# A helical minibinder against a carrier domain

A serine at the start of a helix, just after an aspartate, is the landmark of this site on a carrier domain-containing protein from Polyangiaceae. Beside it lies a hydrophobic surface bordered by acidic side chains.

Target: MSTATTESTIRKFLVTSFGYRGATEDLGADVHLLDQGILDSTAVLEIVSYLESDLGIQVADEEMVPENFGSIARLTAYVENKKNGAS

Starting design, a 91-residue minibinder: SFERFLYLVRFIFAATKKKVKRTAKKLSDEELREFLEKAREKARREIAEILELAEDGGFSSEEDREELFSLIKKEFKDFDDLMVELLEERQ

A model of the two together, with the target as the first chain:
């Protein structure tokens, strides 16, 4: 799956799952998700569940950090690294 | 697993500290004080949710429980220190 396809998939998930929180339609890839009200404790767990169940990625507990989850761009890079490292 | 709650606490405070550092540069002194207090209260509510989830899953041991509370206490102290630093930079 290409990086552009990964980003689009993640963006769709975030918009679909959290769009009612009022900030996701124009969400740039580098926008900090916490600043937009998207990242709370529940959202982090929902993102982990999505990555594990729908994308088949195993999220180690220590990888739950803003450097990996803080923006669409960071999530995309994290997912790409996990896919390349998991094979 | 119990360790997941520790990392979730760290995540909430790391993200909150980054947000307040970015936002502080954009605010007046009165706006900054109010913003920091609101950010701290929001973090407190998020931590309360994490504690509720941990209690629902059951602590593996009293040591696990003490570790989680110790981490939370340390993180609030670190955040309060950051609040003081940001307010003093305006002086």
């Amino acid at each position: 799956m290409s990086t552009a396809t990964t980003e689009s998939t993640i963006r769709k998930f975030l918009v679909t799952s959290f769009g009612y929180r009022g900030a996701t339609e124009d969400l740039g890839a580098d926008v900090h998700l916490l600043d937009q009200g998207i990242l709370d404790s529940t959202a982090v767990l929902e993102i982990v569940s999505y990555l594990e169940s729908d994308l088949g990625i195993q999220v180690a507990d220590e990888e739950m950090v803003p450097e990996n989850f803080g923006s669409i761009a960071r999530l995309t890079a994290y997912v790409e690294n996990k896919k390349n490292g998991a094979s | 697993s119990f360790e997941r709650f520790l990392y979730l606490v760290r995540f909430i405070f790391a993200a909150t500290k980054k947000k307040v550092k970015r936002t502080a540069k954009k605010l007046s002194d009165e706006e900054l004080r109010e913003f920091l207090e609101k950010a701290r209260e929001k973090a407190r509510r998020e931590i309360a949710e994490i504690l509720e989830l941990a209690e629902d899953g059951g602590f593996s041991s009293e040591e696990d429980r003490e570790e989680l509370f110790s981490l939370i206490k340390k993180e609030f102290k670190d955040f309060d220190d950051l609040m003081v630093e940001l307010l003093e930079e305006r002086q």

All structures and binding outcomes here come from computational prediction, and none has been measured.

The binder's first helix lies across the site, while its second reaches the landmark pair, the target's D40 and S41. Each candidate makes one substitution in the best design so far and is compared with that design.

## The acidic edge and the hydrophobic centre

What does Y7Q do in the binder's first helix?

Result: Predicted binding is greatly reduced. Y7 rests against the target's D61 and E62, whereas the glutamine candidate has no reliable pose. The broad ring may supply packing that a slimmer side chain cannot.

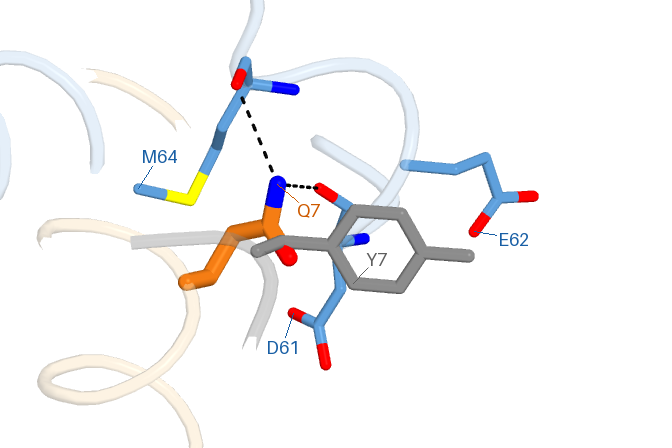
Y7Q near the target's D61, E62 and M64, with the old side chain gray, the new one orange and target residues blue. These views use one predicted model apiece and draw its polar contacts as dashes; the description keeps to bonds found in a majority of the models.

How does F11N fare, one turn along?

Result: This candidate is a far poorer predicted binder. F11 nestles among the target's L39, V44, M64, V65, P66 and F69. With asparagine, the binder cannot be placed confidently, probably because a small polar group suits this greasy surface badly.

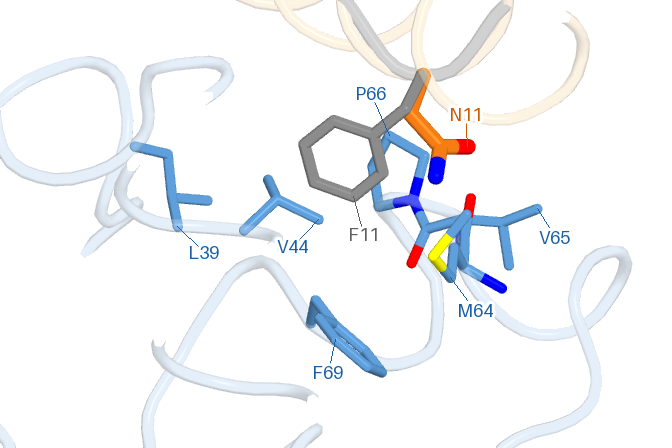
F11N, overlaid on the earlier pose, with the target's L39, V44, M64, V65, P66 and F69.

What about E3Q, near the start of the helix?

Result: The predicted effect is positive, and E3Q is carried forward. Both side chains only graze the target's D61, so the contacts do not explain the gain. Removing a negative charge beside an aspartate may help.

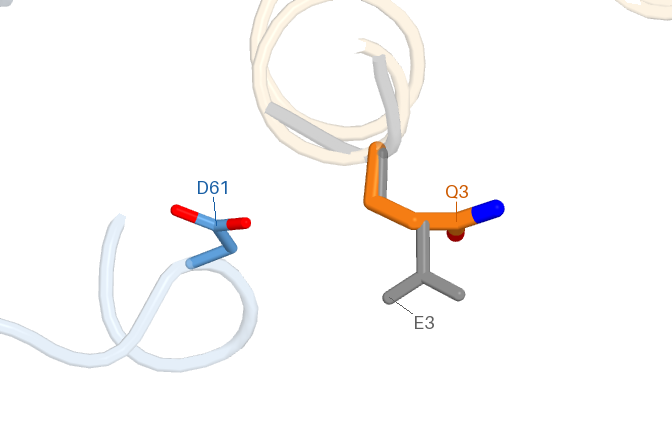
E3Q beside the target's D61.

## Either side of the central patch

What follows from K18M, farther along the first helix?

Result: K18M is predicted to diminish binding sharply. The lysine's salt bridge to the target's E67 gives way to methionine packing on P66, which suggests that a polar partner for E67 matters. Elsewhere, the binder loses hydrogen bonds from S1 and the R4 backbone to the target's D61, and from E46 to the target's S41 backbone. The binder's E49 also comes close to the like-charged target residue D40.

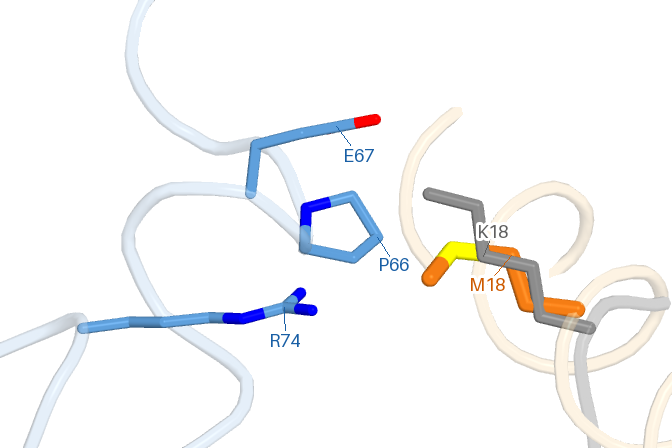
K18M with the target's P66, E67 and R74.

How does Y7Q behave with Q3 in place?

Result: Predicted binding is reduced. This time there is a pose to inspect: Q7 keeps contact with the target's D61, leaves E62, and packs against M64 while hydrogen bonding to its backbone. The binder's F11 trades the target's L39 for L34, I12 leaves the target's D40, and the R4 backbone loses its bond to D61. The new hydrogen bond apparently cannot make up for the missing ring and these shifts.

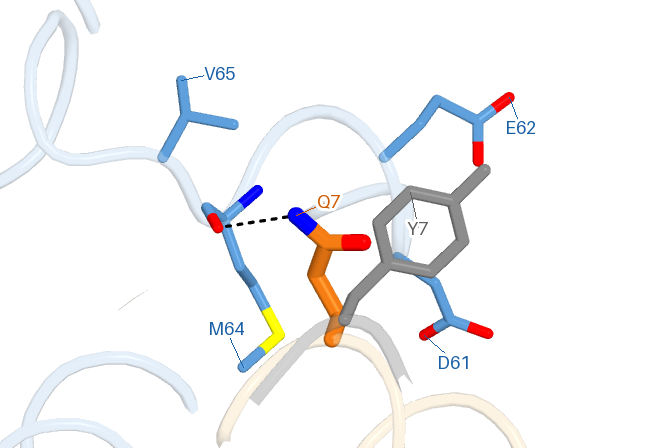
Y7Q among the target's D61, E62, M64 and V65.

## The serine and the surface beside it

What happens with E46G in the binder's second helix?

Result: The predicted effect is strongly negative. E46 lies against the target's D40 and hydrogen bonds to both the side chain and backbone of S41. Glycine can make neither bond, and no dependable pose emerges.

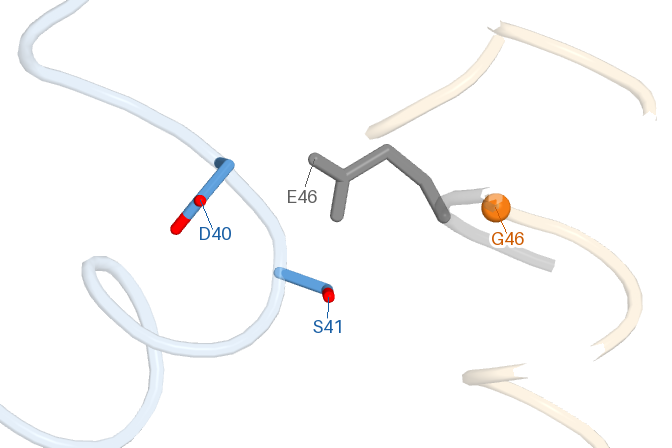
E46G, overlaid on the earlier pose, by the target's D40 and S41.

Does R4Q change things in the first helix?

Result: It gives a poorer predicted binder. R4 packs against the target's L45 and M64, hydrogen bonds to the V59 backbone, and holds D61 through a salt bridge and a bond from its own backbone. Q4 has no consistent target contact, and the binder sits differently. Arginine's reach and charge may help fix its orientation.

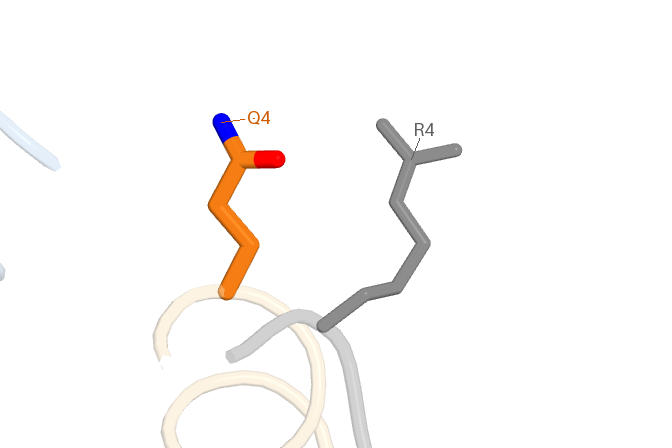
R4Q, with the old binder overlaid on the new pose and no target residue near enough to draw.

What does F11L do at the hydrophobic centre?

Result: Predicted binding falls steeply. The pose becomes uncertain even though leucine is nonpolar. It probably lacks the size and flat shape with which phenylalanine spans the target's surface from L39 to F69.

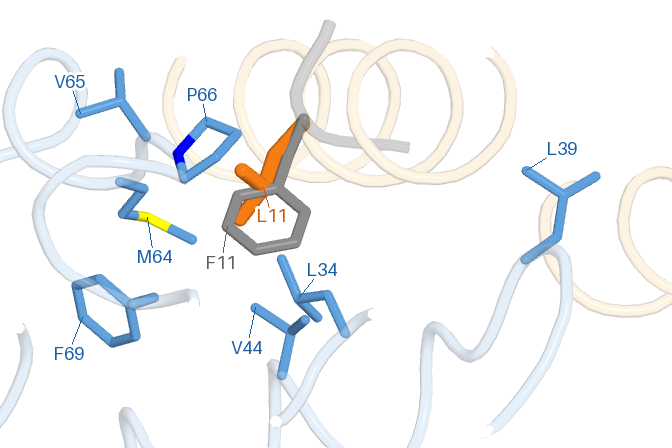
F11L among the target's L34, L39, V44, M64, V65, P66 and F69.

How does R4M compare with the best design so far?

Result: It is a much poorer predicted binder, with no trustworthy pose. Methionine could in principle imitate arginine's packing on the target's L45 and M64, but it offers no charge for D61 and no hydrogen bond donor for the V59 backbone.

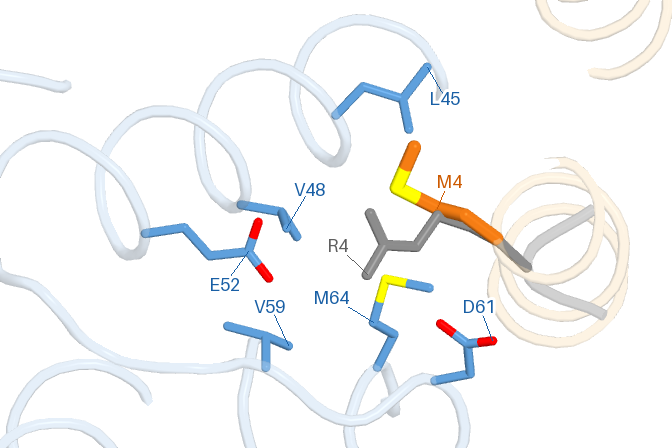
R4M with the target's L45, V48, E52, V59, D61 and M64.

And F11Q?

Result: The substitution is predicted to diminish binding greatly, and the binder's placement is again unresolved. Glutamine is longer than asparagine, but it too would put a polar amide where the ring meets the target's nonpolar side chains.

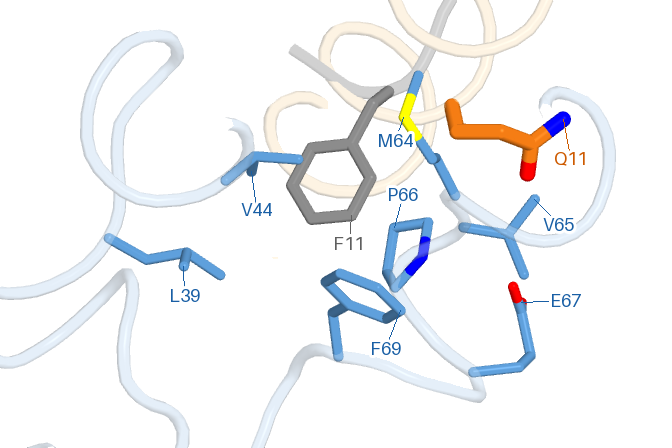
F11Q, overlaid on the earlier pose, with the target's L39, V44, M64, V65, P66, E67 and F69.

## The aspartates flanking the site

What is the effect of Q3K?

Result: The predicted effect is negative. Like glutamine, lysine only brushes the target's D61, and it forms no salt bridge. The contacts leave this loss unexplained, but charge attraction alone cannot describe the position, since neutral glutamine outperforms both glutamate and lysine.

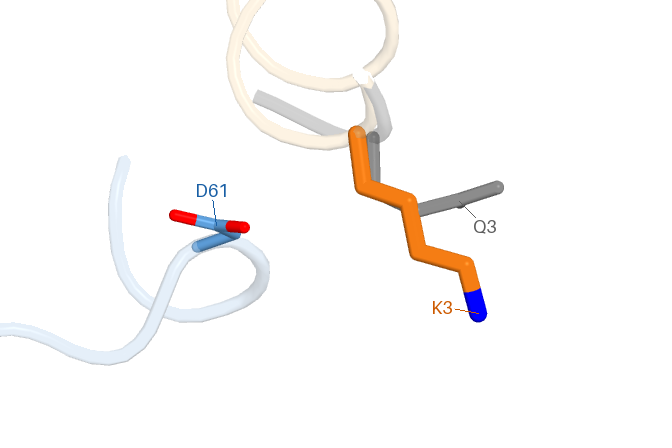
Q3K beside the target's D61.

How does the second helix respond to E46L?

Result: Predicted binding is much reduced, and no pose is convincing. Leucine removes the like-charge pairing with the target's D40, but it also gives up the hydrogen bonds to S41, which seem to count for more.

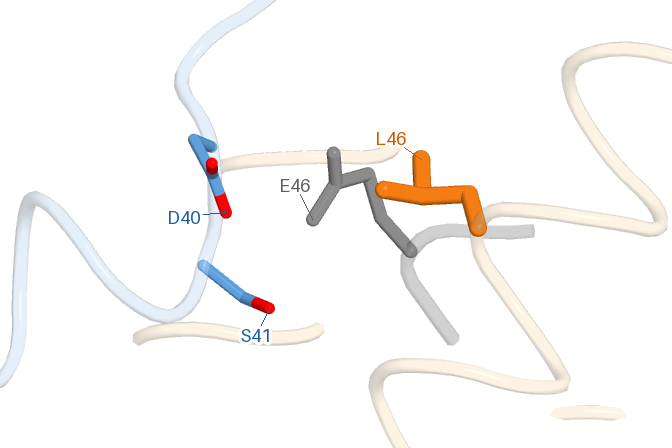
E46L by the target's D40 and S41.

What about E46K?

Result: This candidate is also a far poorer predicted binder, without a reliable pose. Lysine could in theory pair with the target's D40. However, the start of a helix, where S41 sits, exposes backbone NH groups that suit a hydrogen bond acceptor. Glutamate's side chain is one, while glycine, leucine and lysine offer none, which may explain all three outcomes.

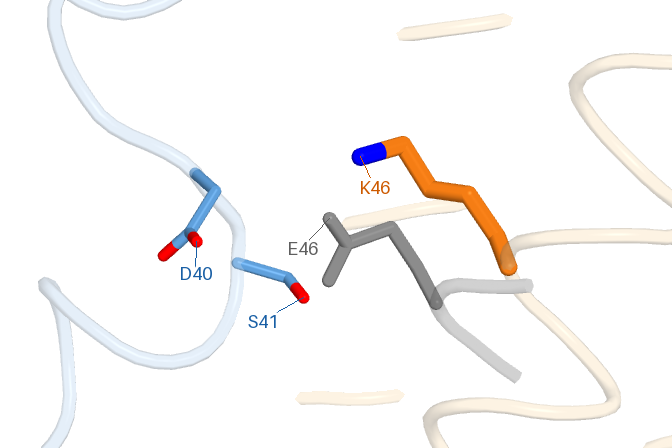
E46K by the target's D40 and S41.

## Along the binder's first helix

What does R4W bring?

Result: R4W is predicted to diminish binding. The binder adopts another pose, with W4 against the target's P66 and E67, away from arginine's partners L45, V59, D61 and M64. Bulk does not appear to replace arginine's polar contacts.

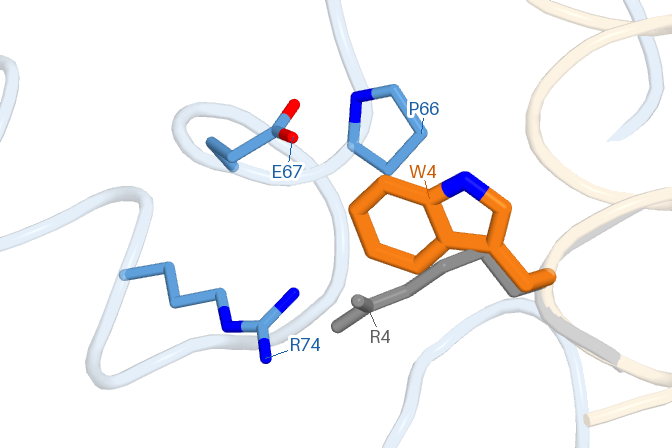
R4W, with the old binder overlaid on the new pose, near the target's P66, E67 and R74.

How does K18Q fare?

Result: Predicted binding is improved, and K18Q joins E3Q in the best design so far. Glutamine replaces the salt bridge to the target's E67 with a hydrogen bond and adds packing on P66, although the binder's A15 loses touch with the target's L34. Methionine also reaches P66, so the advantage likely lies in packing there while still bonding to E67. A neutral amide may also sit more comfortably near the target's R74, which is close to K18 in the starting design.

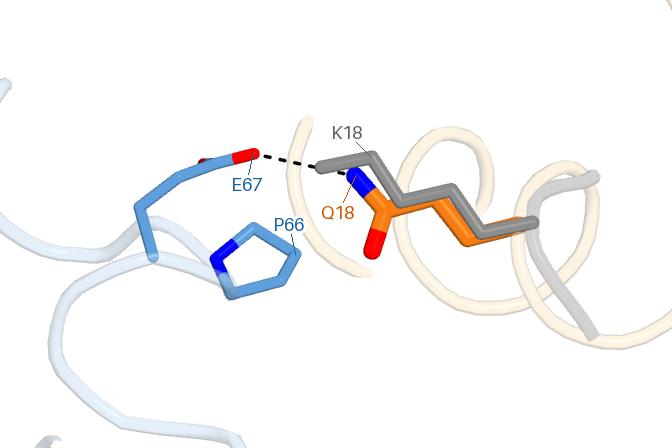
K18Q with the target's P66 and E67.

What does K19M do next door?

Result: K19M is predicted to boost binding and is kept. Both residues pack against the target's L34 and D35, so no new contact explains the gain. Lysine makes no salt bridge here, and methionine may simply be a better nonpolar neighbour for L34.

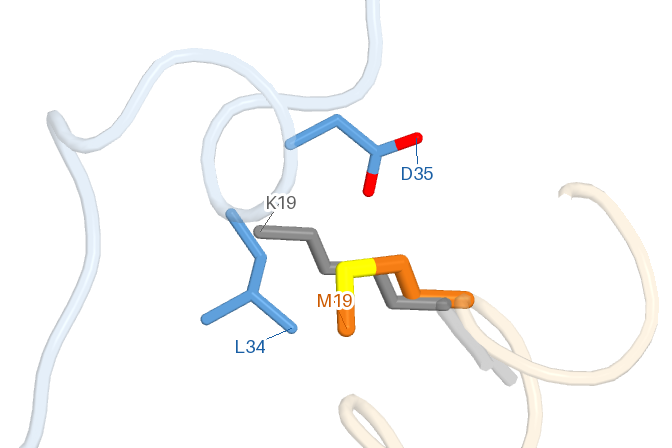
K19M against the target's L34 and D35.

What happens with F11V?

Result: The predicted effect is strongly negative, and the pose is left in doubt. Valine is hydrophobic but short, and presumably leaves much of the target surface under F11 uncovered.

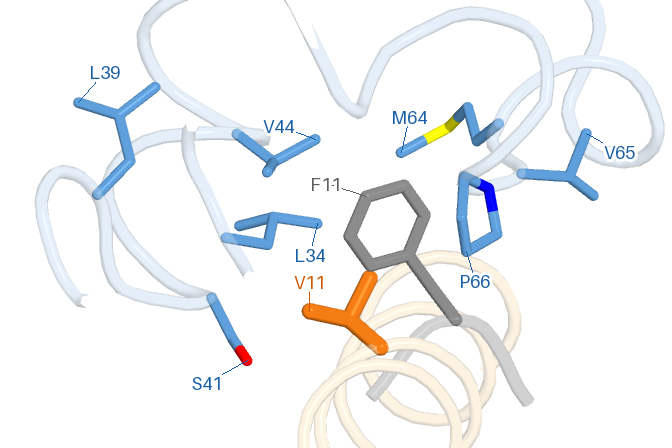
F11V with the target's L34, L39, S41, V44, M64, V65 and P66.

## What this target wants

The best design overall carries E3Q, K18Q and K19M. It is a far better predicted binder than the starting design, and its interface is modelled with confidence.

Final design: SFQRFLYLVRFIFAATKQMVKRTAKKLSDEELREFLEKAREKARREIAEILELAEDGGFSSEEDREELFSLIKKEFKDFDDLMVELLEERQ

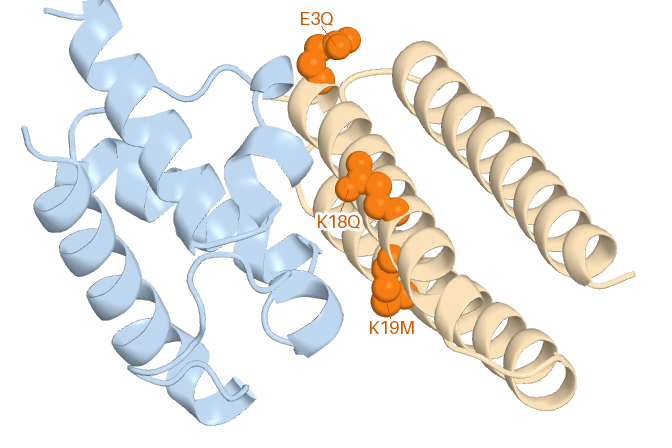
The final complex, with the target pale blue, the binder pale orange and side chains that differ from the start as orange spheres.

The predictions favor a large aromatic ring at binder position 11, covering the target's hydrophobic centre. Arginine is preferred at position 4, where in the final design it packs on the target's L45 and M64 and forms salt bridges with E52 and D61. Tyrosine suits position 7, against the target's D61 and E62. Glutamate at position 46 is favored for its hydrogen bonds to the target's S41, despite the neighbouring D40.

Around these anchors, the predictions favor neutral side chains: glutamine at 3, glutamine at 18 to meet the target's P66 and E67, and methionine at 19 against its L34. They argue against smaller or polar residues at 11, glutamine at 7, uncharged replacements at 4, and giving up the polar contacts at 18 or 46. Although the site is rich in acidic residues, lysine is not the preferred choice at any position where it is compared.